# Fitting a nanobody to a GntR-family regulator from Chthoniobacter flavus

The target is a transcriptional regulator of the GntR family from Chthoniobacter flavus, and the binder is a nanobody. Residues are numbered sequentially along each chain as shown.

Target: MLPFPLQIQPGLPISEQVVYAVKKAVISGLLKPGSRFPSVRAVSQELRIHPNTAHKAIGVLIDEGLLEVHPGIGTVVGQLPSAPSAKELKLFAGQVERLVVEAKNRRLRLDELQAMIERQWNRLTTR

Starting nanobody: QVQLVETGGGLVQPGGSLRLSCAASGFTFSEAIIGWARQVPGKGLEWVSYISASGRIRYQDSVKGRFTISRDNAKSTVYLQMNSLKPEDTAVYYCATIYYDEELGDYRASWGQGTQVTVSS

Here is the predicted structure of the unmutated complex.
Amino acid sequence: MLPFPLQIQPGLPISEQVVYAVKKAVISGLLKPGSRFPSVRAVSQELRIHPNTAHKAIGVLIDEGLLEVHPGIGTVVGQLPSAPSAKELKLFAGQVERLVVEAKNRRLRLDELQAMIERQWNRLTTR
Amino acid sequence: QVQLVETGGGLVQPGGSLRLSCAASGFTFSEAIIGWARQVPGKGLEWVSYISASGRIRYQDSVKGRFTISRDNAKSTVYLQMNSLKPEDTAVYYCATIYYDEELGDYRASWGQGTQVTVSS
Repeated sequence: MLPFPLQIQPGLPISEQVVYAVKKAVISGLLKPGSRFPSVRAVSQELRIHPNTAHKAIGVLIDEGLLEVHPGIGTVVGQLPSAPSAKELKLFAGQVERLVVEAKNRRLRLDELQAMIERQWNRLTTR
Repeated sequence: QVQLVETGGGLVQPGGSLRLSCAASGFTFSEAIIGWARQVPGKGLEWVSYISASGRIRYQDSVKGRFTISRDNAKSTVYLQMNSLKPEDTAVYYCATIYYDEELGDYRASWGQGTQVTVSS
């Protein structure tokens, strides 16, 4: 059983939505490091998604270190990385640039954008 | 059925180097996450480094810049080049793999028998 709700949105890649939802649950504290995570089959059944889609999503989470597989125990939530790599920071900077371009096209002021970012940051913090 | 056989351990002086090898069989090597874990005396088992099927490489912070992981898919072999070895690197080193088992419907982890690395004067 997933310890958090997840609504699959049509028209978006399902495996990416699952990955994002798990990442969000970890940063918000709904999924704690060291806790058990459901099998690929259980995720597929609960979300009513194809097993290959669940497999892909779980594989990405393992590859990134958010999930760990332990012999005799199964899959558990891993520890968050201590710091992002230089490559990860470069990719993130590109995402920030795209956000700023879109905000300026819609004529948002910097303070409005900052307030929106701060609100999301506070909402996704474990409080 | 999954077999992982480590070689290359031994006794080495601080500052020395060793190269570990792991021959793998019984699974689809190119689709697996493969790497190295170690059992340090008086501590639990800890990961050291691994390579995903996509080629993403991770290192534990304490070994970054000193250890280099690589693999040869044609030989189903993963390597760990360990340079600038320190006494705290003394451990049993295990080759480890994580792979998807379709019959189980989940990922599994398997480890080899281990090879001793001792860093001492």

Every structure and every binding outcome described here was computed, not measured.

## CDR3 and the edge of CDR2

The first mutant carried three substitutions in CDR3, the nanobody's long third loop: tyrosine 100 to arginine, leucine 104 to methionine and glycine 105 to glutamate. The starting design had no reliably modelled pose, so what the old residues touched is unknown. This mutant was a poorer predicted binder, and the starting design remained the best. It had no trustworthy pose either, so the contacts cannot explain the drop.

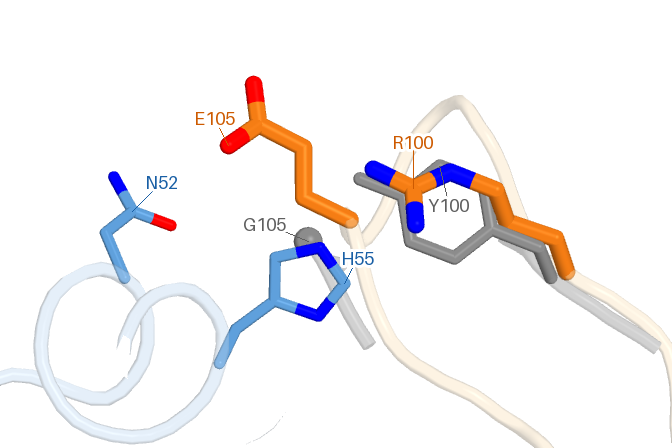
Tyrosine 100 to arginine and glycine 105 to glutamate, with the old side chains in gray, the new ones in orange and target residues Asn52 and His55 in blue; the old binder is laid onto the new pose. In every panel, a dashed line is a polar contact in that particular model; the description keeps to bonds found in a majority of the models.

The next mutant, again built on the starting design, combined arginine 56 to lysine in CDR2 with tyrosine 100 to tryptophan and leucine 104 to tyrosine in CDR3. The old contacts were just as uncertain. Predicted affinity fell, and nothing was carried forward. With the new pose also unreliable, it is unclear whether the bulkier CDR3 side chains or the lysine did the harm.

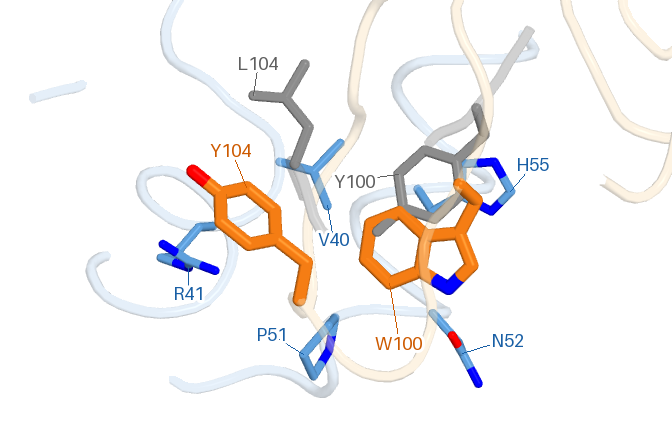
Tyrosine 100 to tryptophan and leucine 104 to tyrosine, drawn with target residues Val40, Arg41, Pro51, Asn52 and His55.

Another mutant of the starting design changed arginine 58 to histidine in CDR2, and glutamate 102 to aspartate and aspartate 106 to tyrosine in CDR3. None of the three original residues had a dependable contact to report. The result was again a poorer predicted binder, so the starting design stood. Its modelled position was no more certain, and no cause can be read from it.

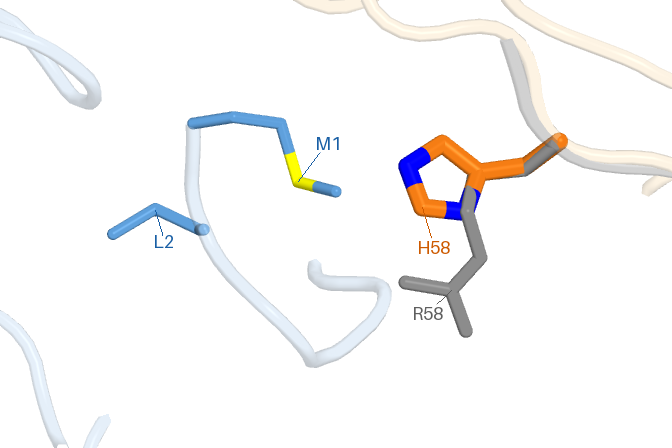
Arginine 58 to histidine, drawn with target residues Met1 and Leu2; the old binder is laid onto the new pose.

A single substitution followed: tyrosine 100 to asparagine, which swaps a large aromatic side chain for a small polar one. What Tyr100 touched in the starting design was still unknown. Predicted affinity fell here too, and the mutant was set aside. The pose stayed unresolved, but with only one change the loss belongs to this position. It may reflect the missing aromatic ring.

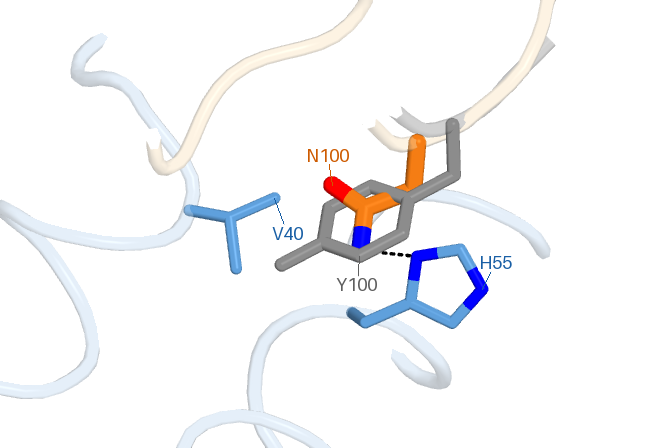
Tyrosine 100 to asparagine, drawn with target residues Val40 and His55.

## CDR1 and the CDR3 loop

The next mutant joined isoleucine 34 to valine in CDR1 with two CDR3 substitutions, glutamate 102 to arginine and leucine 104 to alanine. As before, the old residues had no reliable contacts. This was a far better predicted binder than the starting design, and it became the best design so far. A defined interface now appeared. Arg102 hydrogen-bonded to the target's Asn52, and the backbone of Ala104 hydrogen-bonded to the target's Arg41, while Val34 made no lasting contact. Arginine's long polar side chain is a plausible partner for asparagine, but the three changes cannot be separated.

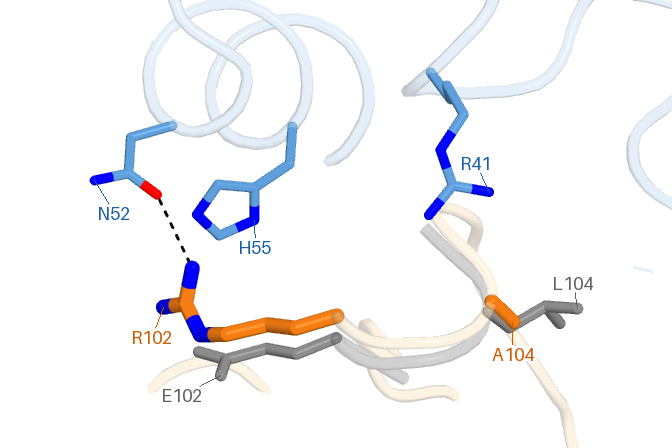
Glutamate 102 to arginine and leucine 104 to alanine, drawn with target residues Arg41, Asn52 and His55.

On that design, isoleucine 33 became leucine in CDR1, while in CDR3 isoleucine 98 became valine and glutamate 103 became serine. Ile33 had rested against the target's Ile62, Ile98 against its Val69, and the backbone of Glu103 had hydrogen-bonded to its Arg41. The mutant was a better predicted binder and was carried forward. Leu33 now only grazed Ile62, Val98 reached both Ile62 and Val69, and Ser103 kept the backbone bond. The backbone of Ser54, in CDR2, also gained a hydrogen bond to the target's Asp63. These shifts are small and do not clearly explain the gain.

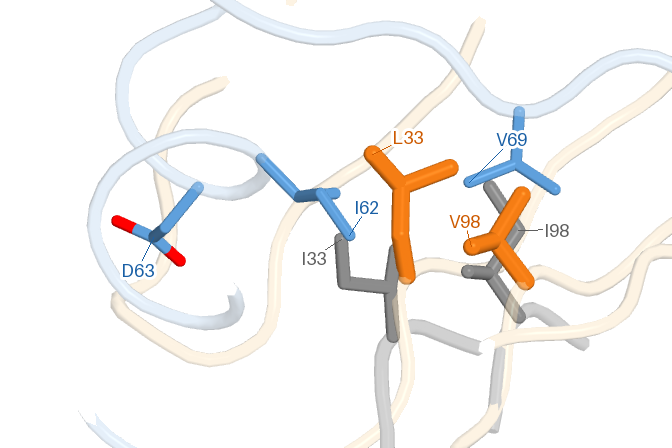
Isoleucine 98 to valine and isoleucine 33 to leucine, drawn with target residues Ile62, Asp63 and Val69.

The following mutant carried serine 52 to phenylalanine in CDR2, plus arginine 102 to lysine and aspartate 106 to glutamate in CDR3. Ser52 had hydrogen-bonded to the target's Asp63 and lain against it. Arg102 had bonded to Asn52, and Asp106 had touched Ser39 and hydrogen-bonded to the backbone of Val40. Predicted affinity fell sharply, and the best design so far was kept. The modelled pose was no longer reliable. Phenylalanine has no polar group to offer Asp63, which may have contributed, though the other two changes could matter as much.

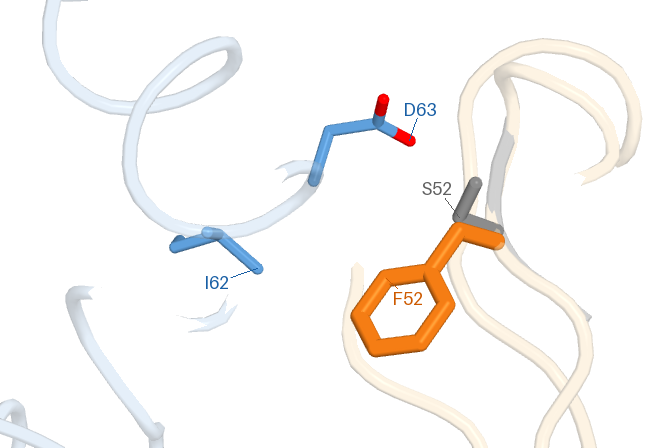
Serine 52 to phenylalanine, drawn with target residues Ile62 and Asp63.

Another mutant altered CDR3 alone: arginine 102 to histidine, serine 103 to threonine and aspartate 106 to valine. The old residues held, in turn, Asn52, Arg41 (through the backbone of Ser103), and Ser39 with the backbone of Val40. It proved a far poorer predicted binder and was dropped. His102 grazed His55, Thr103 grazed Arg41 and Val106 grazed Ser39, with all three hydrogen bonds gone. Val98 also lost Ile62, and Tyr107 lost its bond to the backbone of His55. Valine's nonpolar side chain cannot replace aspartate's hydrogen bond, a likely part of the loss.

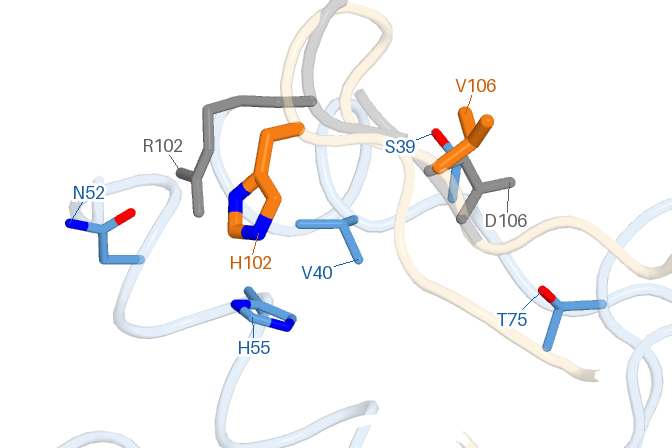
Aspartate 106 to valine and arginine 102 to histidine, drawn with target residues Ser39, Val40, Asn52, His55 and Thr75.

## CDR2 and the target's acidic residues

The next mutant combined glutamate 31 to glycine in CDR1 with serine 52 to threonine and serine 54 to alanine in CDR2. Glu31 had only brushed the target's His55. Ser52 and Ser54 both hydrogen-bonded to Asp63, Ser54 through its backbone as well as its side chain. Predicted affinity was about unchanged, and the best design so far stayed in place. Gly31 touched nothing lasting, Thr52 kept the contacts of Ser52, and Ala54 kept only the backbone bond. Arg56 gained a salt bridge with Asp63. Threonine retains the hydroxyl group of serine, which probably explains why position 52 tolerated the change.

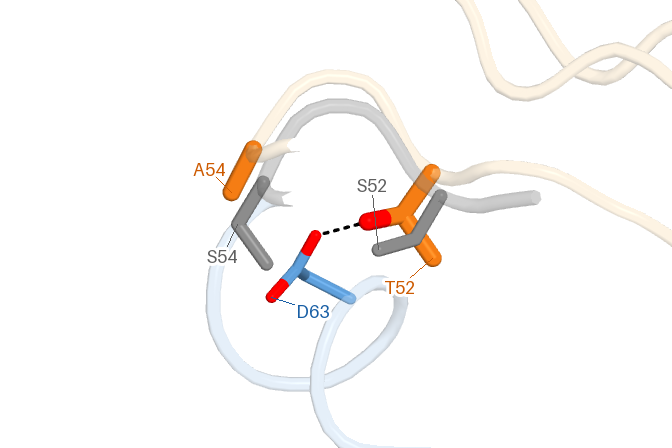
Serine 52 to threonine and serine 54 to alanine, drawn with target residue Asp63.

Arginine 56 to histidine in CDR2 then came together with tyrosine 100 to methionine and alanine 109 to tryptophan in CDR3. Arg56 had hydrogen-bonded to the backbone of Asp63 and formed a salt bridge with the target's Glu88. Tyr100 lay against Val40 and His55, and Ala109 against Val69 and Pro71. The mutant was a poorer predicted binder and went no further. His56 met Glu64 and Gly65 instead, and Met100 kept the old neighbors. Trp109 also kept its neighbors and added a hydrogen bond to the backbone of Val69. Elsewhere, Tyr50 reached Glu68, and Ser52 and Ser54 bonded to the backbone of Asp63, while Val98 lost Ile62 and Tyr107 lost Gly59. The missing salt bridge to Glu88 may have outweighed the gains.

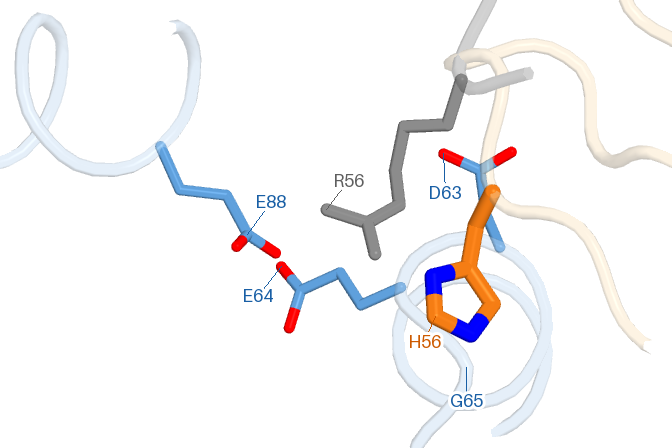
Arginine 56 to histidine, drawn with target residues Asp63, Glu64, Gly65 and Glu88.

The next three substitutions were alanine 53 to aspartate in CDR2, and aspartate 106 to phenylalanine and tyrosine 107 to serine in CDR3. The backbone of Ala53 had hydrogen-bonded to Asp63, and Asp106 had held Ser39 and the backbone of Val40. Tyr107 had the widest reach, spanning Val40, His55, Ile58, Gly59 and Ile62, with hydrogen bonds to His55 and to the backbones of His55 and Gly59. Predicted affinity fell by a large margin, and the best design so far was unchanged. No dependable pose remained. Serine is far too small to cover what Tyr107 covered, a probable contributor among the three.

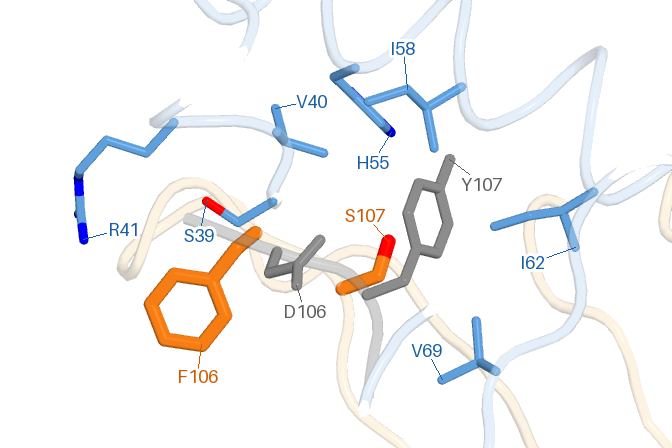
Tyrosine 107 to serine and aspartate 106 to phenylalanine, drawn with target residues including Val40, His55, Ile58 and Ile62; the variant is laid onto the earlier design's pose.

## The far end of CDR3

One substitution was then made alone: alanine 109 to isoleucine, near the end of CDR3. Ala109 had rested against the target's Val69 and Pro71. The mutant was a better predicted binder and became the best design so far. Ile109 kept both neighbors and added His70. Around it, the nanobody's Leu45 met Pro71, Trp47 hydrogen-bonded to the backbone of Val69, and Tyr50 bonded to Glu68. Arg56 gave up its bond to the backbone of Asp63, and Val98 lost Ile62. A larger nonpolar side chain likely covers Val69 and Pro71 better than alanine does.

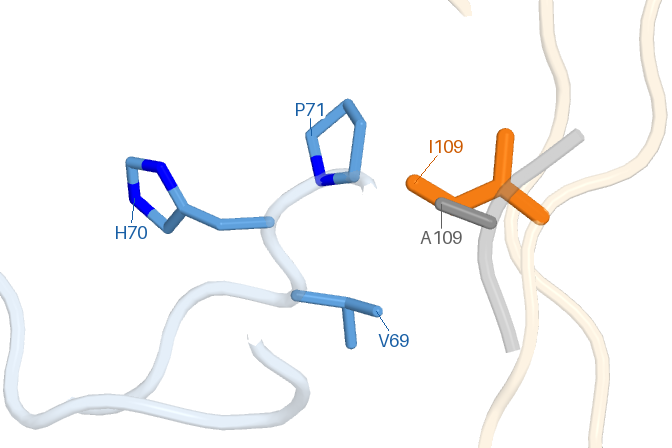
Alanine 109 to isoleucine, drawn with target residues Val69, His70 and Pro71.

The mutant built on that design trimmed three CDR3 residues: valine 98 to alanine, tyrosine 100 to phenylalanine and tyrosine 107 to phenylalanine. Val98 touched Val69, Tyr100 touched Val40 and His55, and Tyr107 still combined its broad contact with hydrogen bonds to the backbones of His55 and Gly59. Predicted affinity fell, so the isoleucine 109 design was retained. Ala98 and Phe100 kept their neighbors. Phe107 kept its own and added Val69, but lost both hydrogen bonds, as expected without tyrosine's hydroxyl. The new contacts of Leu45, Trp47 and Tyr50 vanished as well.

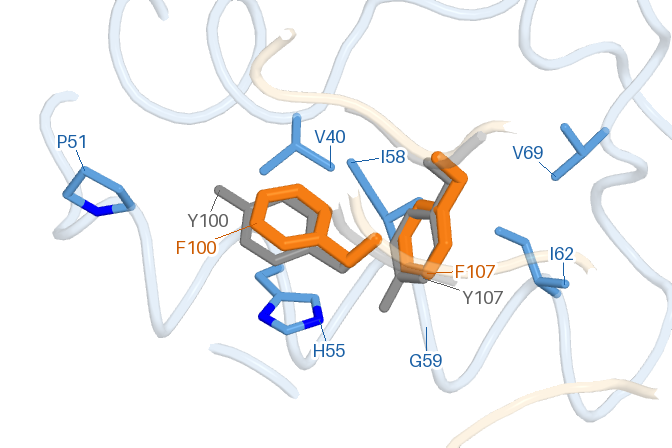
Tyrosine 107 to phenylalanine and tyrosine 100 to phenylalanine, drawn with target residues including Val40, His55, Gly59, Ile62 and Val69.

Arginine 56 to histidine returned in the next mutant, now with aspartate 106 to histidine and isoleucine 109 to methionine. Arg56 had paired with Glu88, lain along Glu64 and bonded to its backbone. Asp106 held Ser39 and the backbone of Val40, and Ile109 covered Val69, His70 and Pro71. This was a much poorer predicted binder, and it was discarded. Its pose could not be trusted. Histidine carries at most a weak positive charge near neutral pH, so it is a doubtful stand-in for either arginine or aspartate.

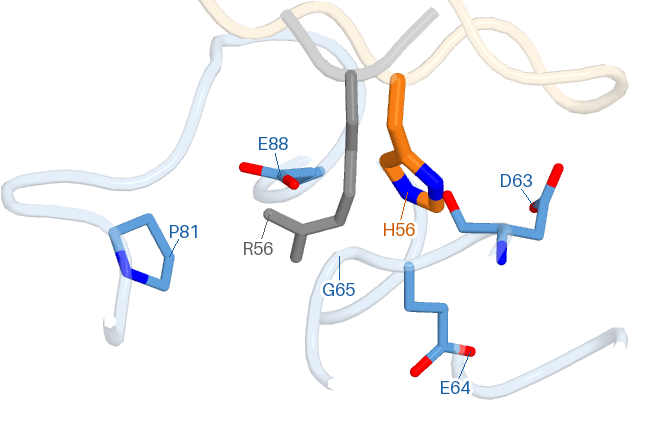
Arginine 56 to histidine, drawn with target residues Asp63, Glu64, Gly65, Pro81 and Glu88.

## CDR2 position 54 and the CDR3 arm

Serine 54 to histidine was tested by itself. Ser54 hydrogen-bonded to Asp63 through both backbone and side chain. Predicted affinity stayed roughly level, and the best design so far was not replaced. His54 lost the backbone bond but still hydrogen-bonded to Asp63 and lay against it. Both side chains can hydrogen-bond, which may be why the exchange was neutral.

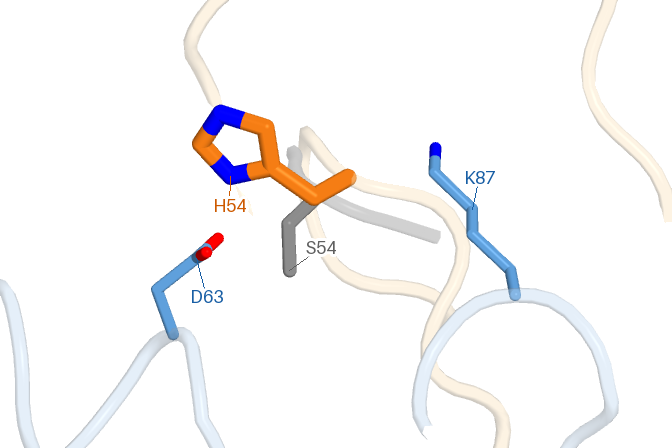
Serine 54 to histidine, drawn with target residues Asp63 and Lys87.

Arginine 108 to threonine, in CDR3, was also a lone substitution. Arg108 had no lasting contact with the target. The outcome was close to even, and the existing best was kept. Thr108 merely skimmed Val69, so this side chain probably contributes little either way.

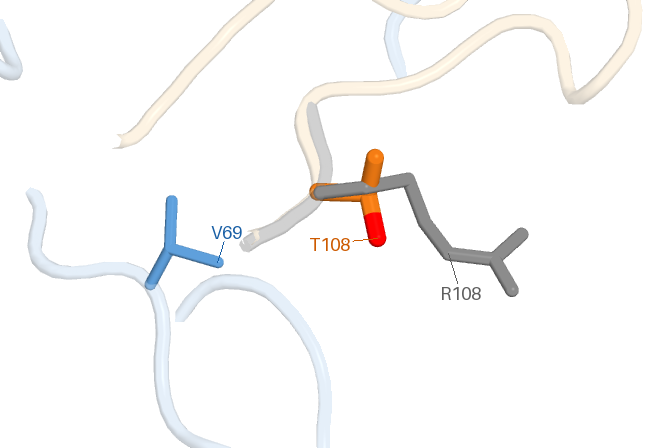
Arginine 108 to threonine, drawn with target residue Val69.

Position 54 was then revisited with serine 54 to lysine, alone, replacing the same paired bonds to Asp63. The mutant was a poorer predicted binder and was not adopted. Lys54 kept the backbone bond and lay against Asp63, but no salt bridge appeared, despite the opposite charges. Leu45, Trp47 and Tyr50 also lost their contacts with Pro71, Val69 and Glu68, which may account for the drop.

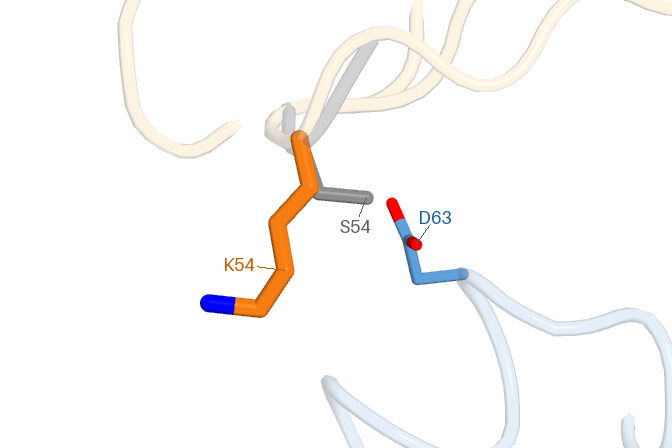
Serine 54 to lysine, drawn with target residue Asp63; the old binder is laid onto the new pose.

Another CDR3 mutant combined tyrosine 100 to glutamine, arginine 102 to glutamine and glycine 105 to tryptophan. Tyr100 rested against Val40 and His55, Arg102 now only skimmed Arg41, and Gly105 shared backbone hydrogen bonds with Val40 and Arg41. Predicted affinity declined, and the best design so far held its place. Gln100 bonded to His55 but left Val40, and Gln102 skimmed Asn52. Trp105 kept the backbone bonds and added Arg41 and Pro51. Ser103 and Ala104, however, lost their backbone bonds to Arg41, a loss that may outweigh what tryptophan gained.

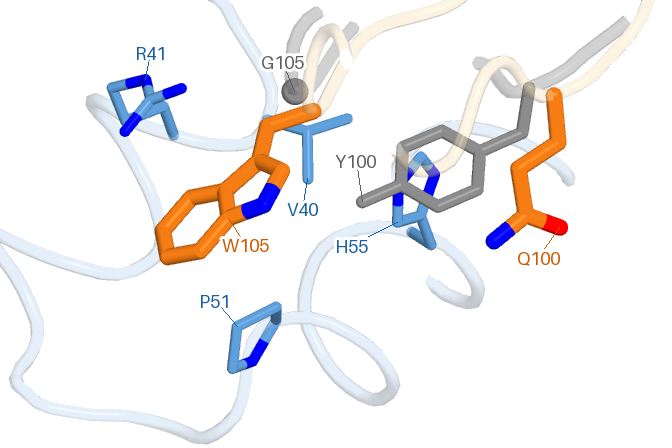
Glycine 105 to tryptophan and tyrosine 100 to glutamine, drawn with target residues Val40, Arg41, Pro51 and His55.

## The complete interface

The overall best was the isoleucine 109 design, a far better predicted binder than the starting nanobody. It carries seven substitutions: leucine 33, valine 34, valine 98, arginine 102, serine 103, alanine 104 and isoleucine 109.

Final nanobody: QVQLVETGGGLVQPGGSLRLSCAASGFTFSEALVGWARQVPGKGLEWVSYISASGRIRYQDSVKGRFTISRDNAKSTVYLQMNSLKPEDTAVYYCATVYYDRSAGDYRISWGQGTQVTVSS

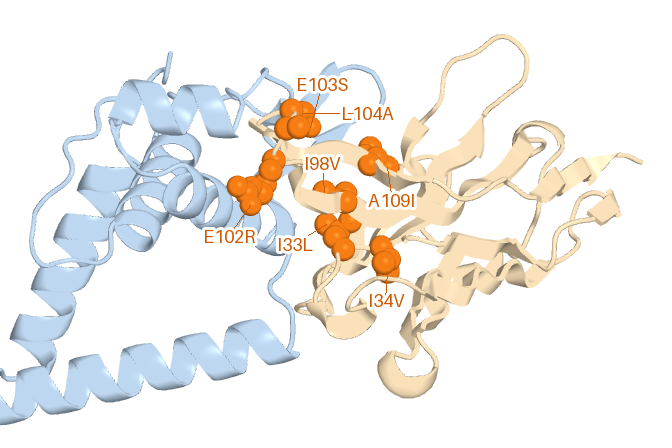
The whole final complex, with the target in pale blue, the nanobody in pale orange and the side chains that differ from the start as orange spheres.

## What this target wants from a binder

The predictions favor a CDR3 that joins aromatic cover to backbone hydrogen bonds. Position 107 wants tyrosine, broad enough to span Val40 to Ile62 and able to hydrogen-bond; serine and phenylalanine both appeared in poorer mutants. Tyrosine is also favored at 100, where all six alternatives accompanied losses, although only asparagine was tested alone.

Aspartate suits position 106, beside Ser39 and the backbone of Val40. Five replacements there, glutamate included, came with losses, always in company. Positions 103 to 105 work through their backbones against Val40 and Arg41, and serine, alanine and glycine are the favored trio. Arginine at 102 arrived with the largest gain, but its contact later faded, so its own value is uncertain.

At 109, the clearest lesson is a medium-sized nonpolar side chain against Val69 and Pro71: isoleucine alone improved on alanine. Tryptophan and methionine fared worse, but only alongside other changes.

CDR2 faces acidic residues. Arginine is favored at 56, near Glu64 and Glu88, and at 58, where it forms a salt bridge with Glu68, though no replacement at either was tested alone. Small hydroxyl side chains suit position 52, by Asp63. Position 54 is more forgiving, accepting histidine but not lysine. What to avoid, on these predictions, is a bulky nonpolar residue at 52, added negative charge near Asp63, and any change that costs CDR3 its backbone bonds to Val40 and Arg41.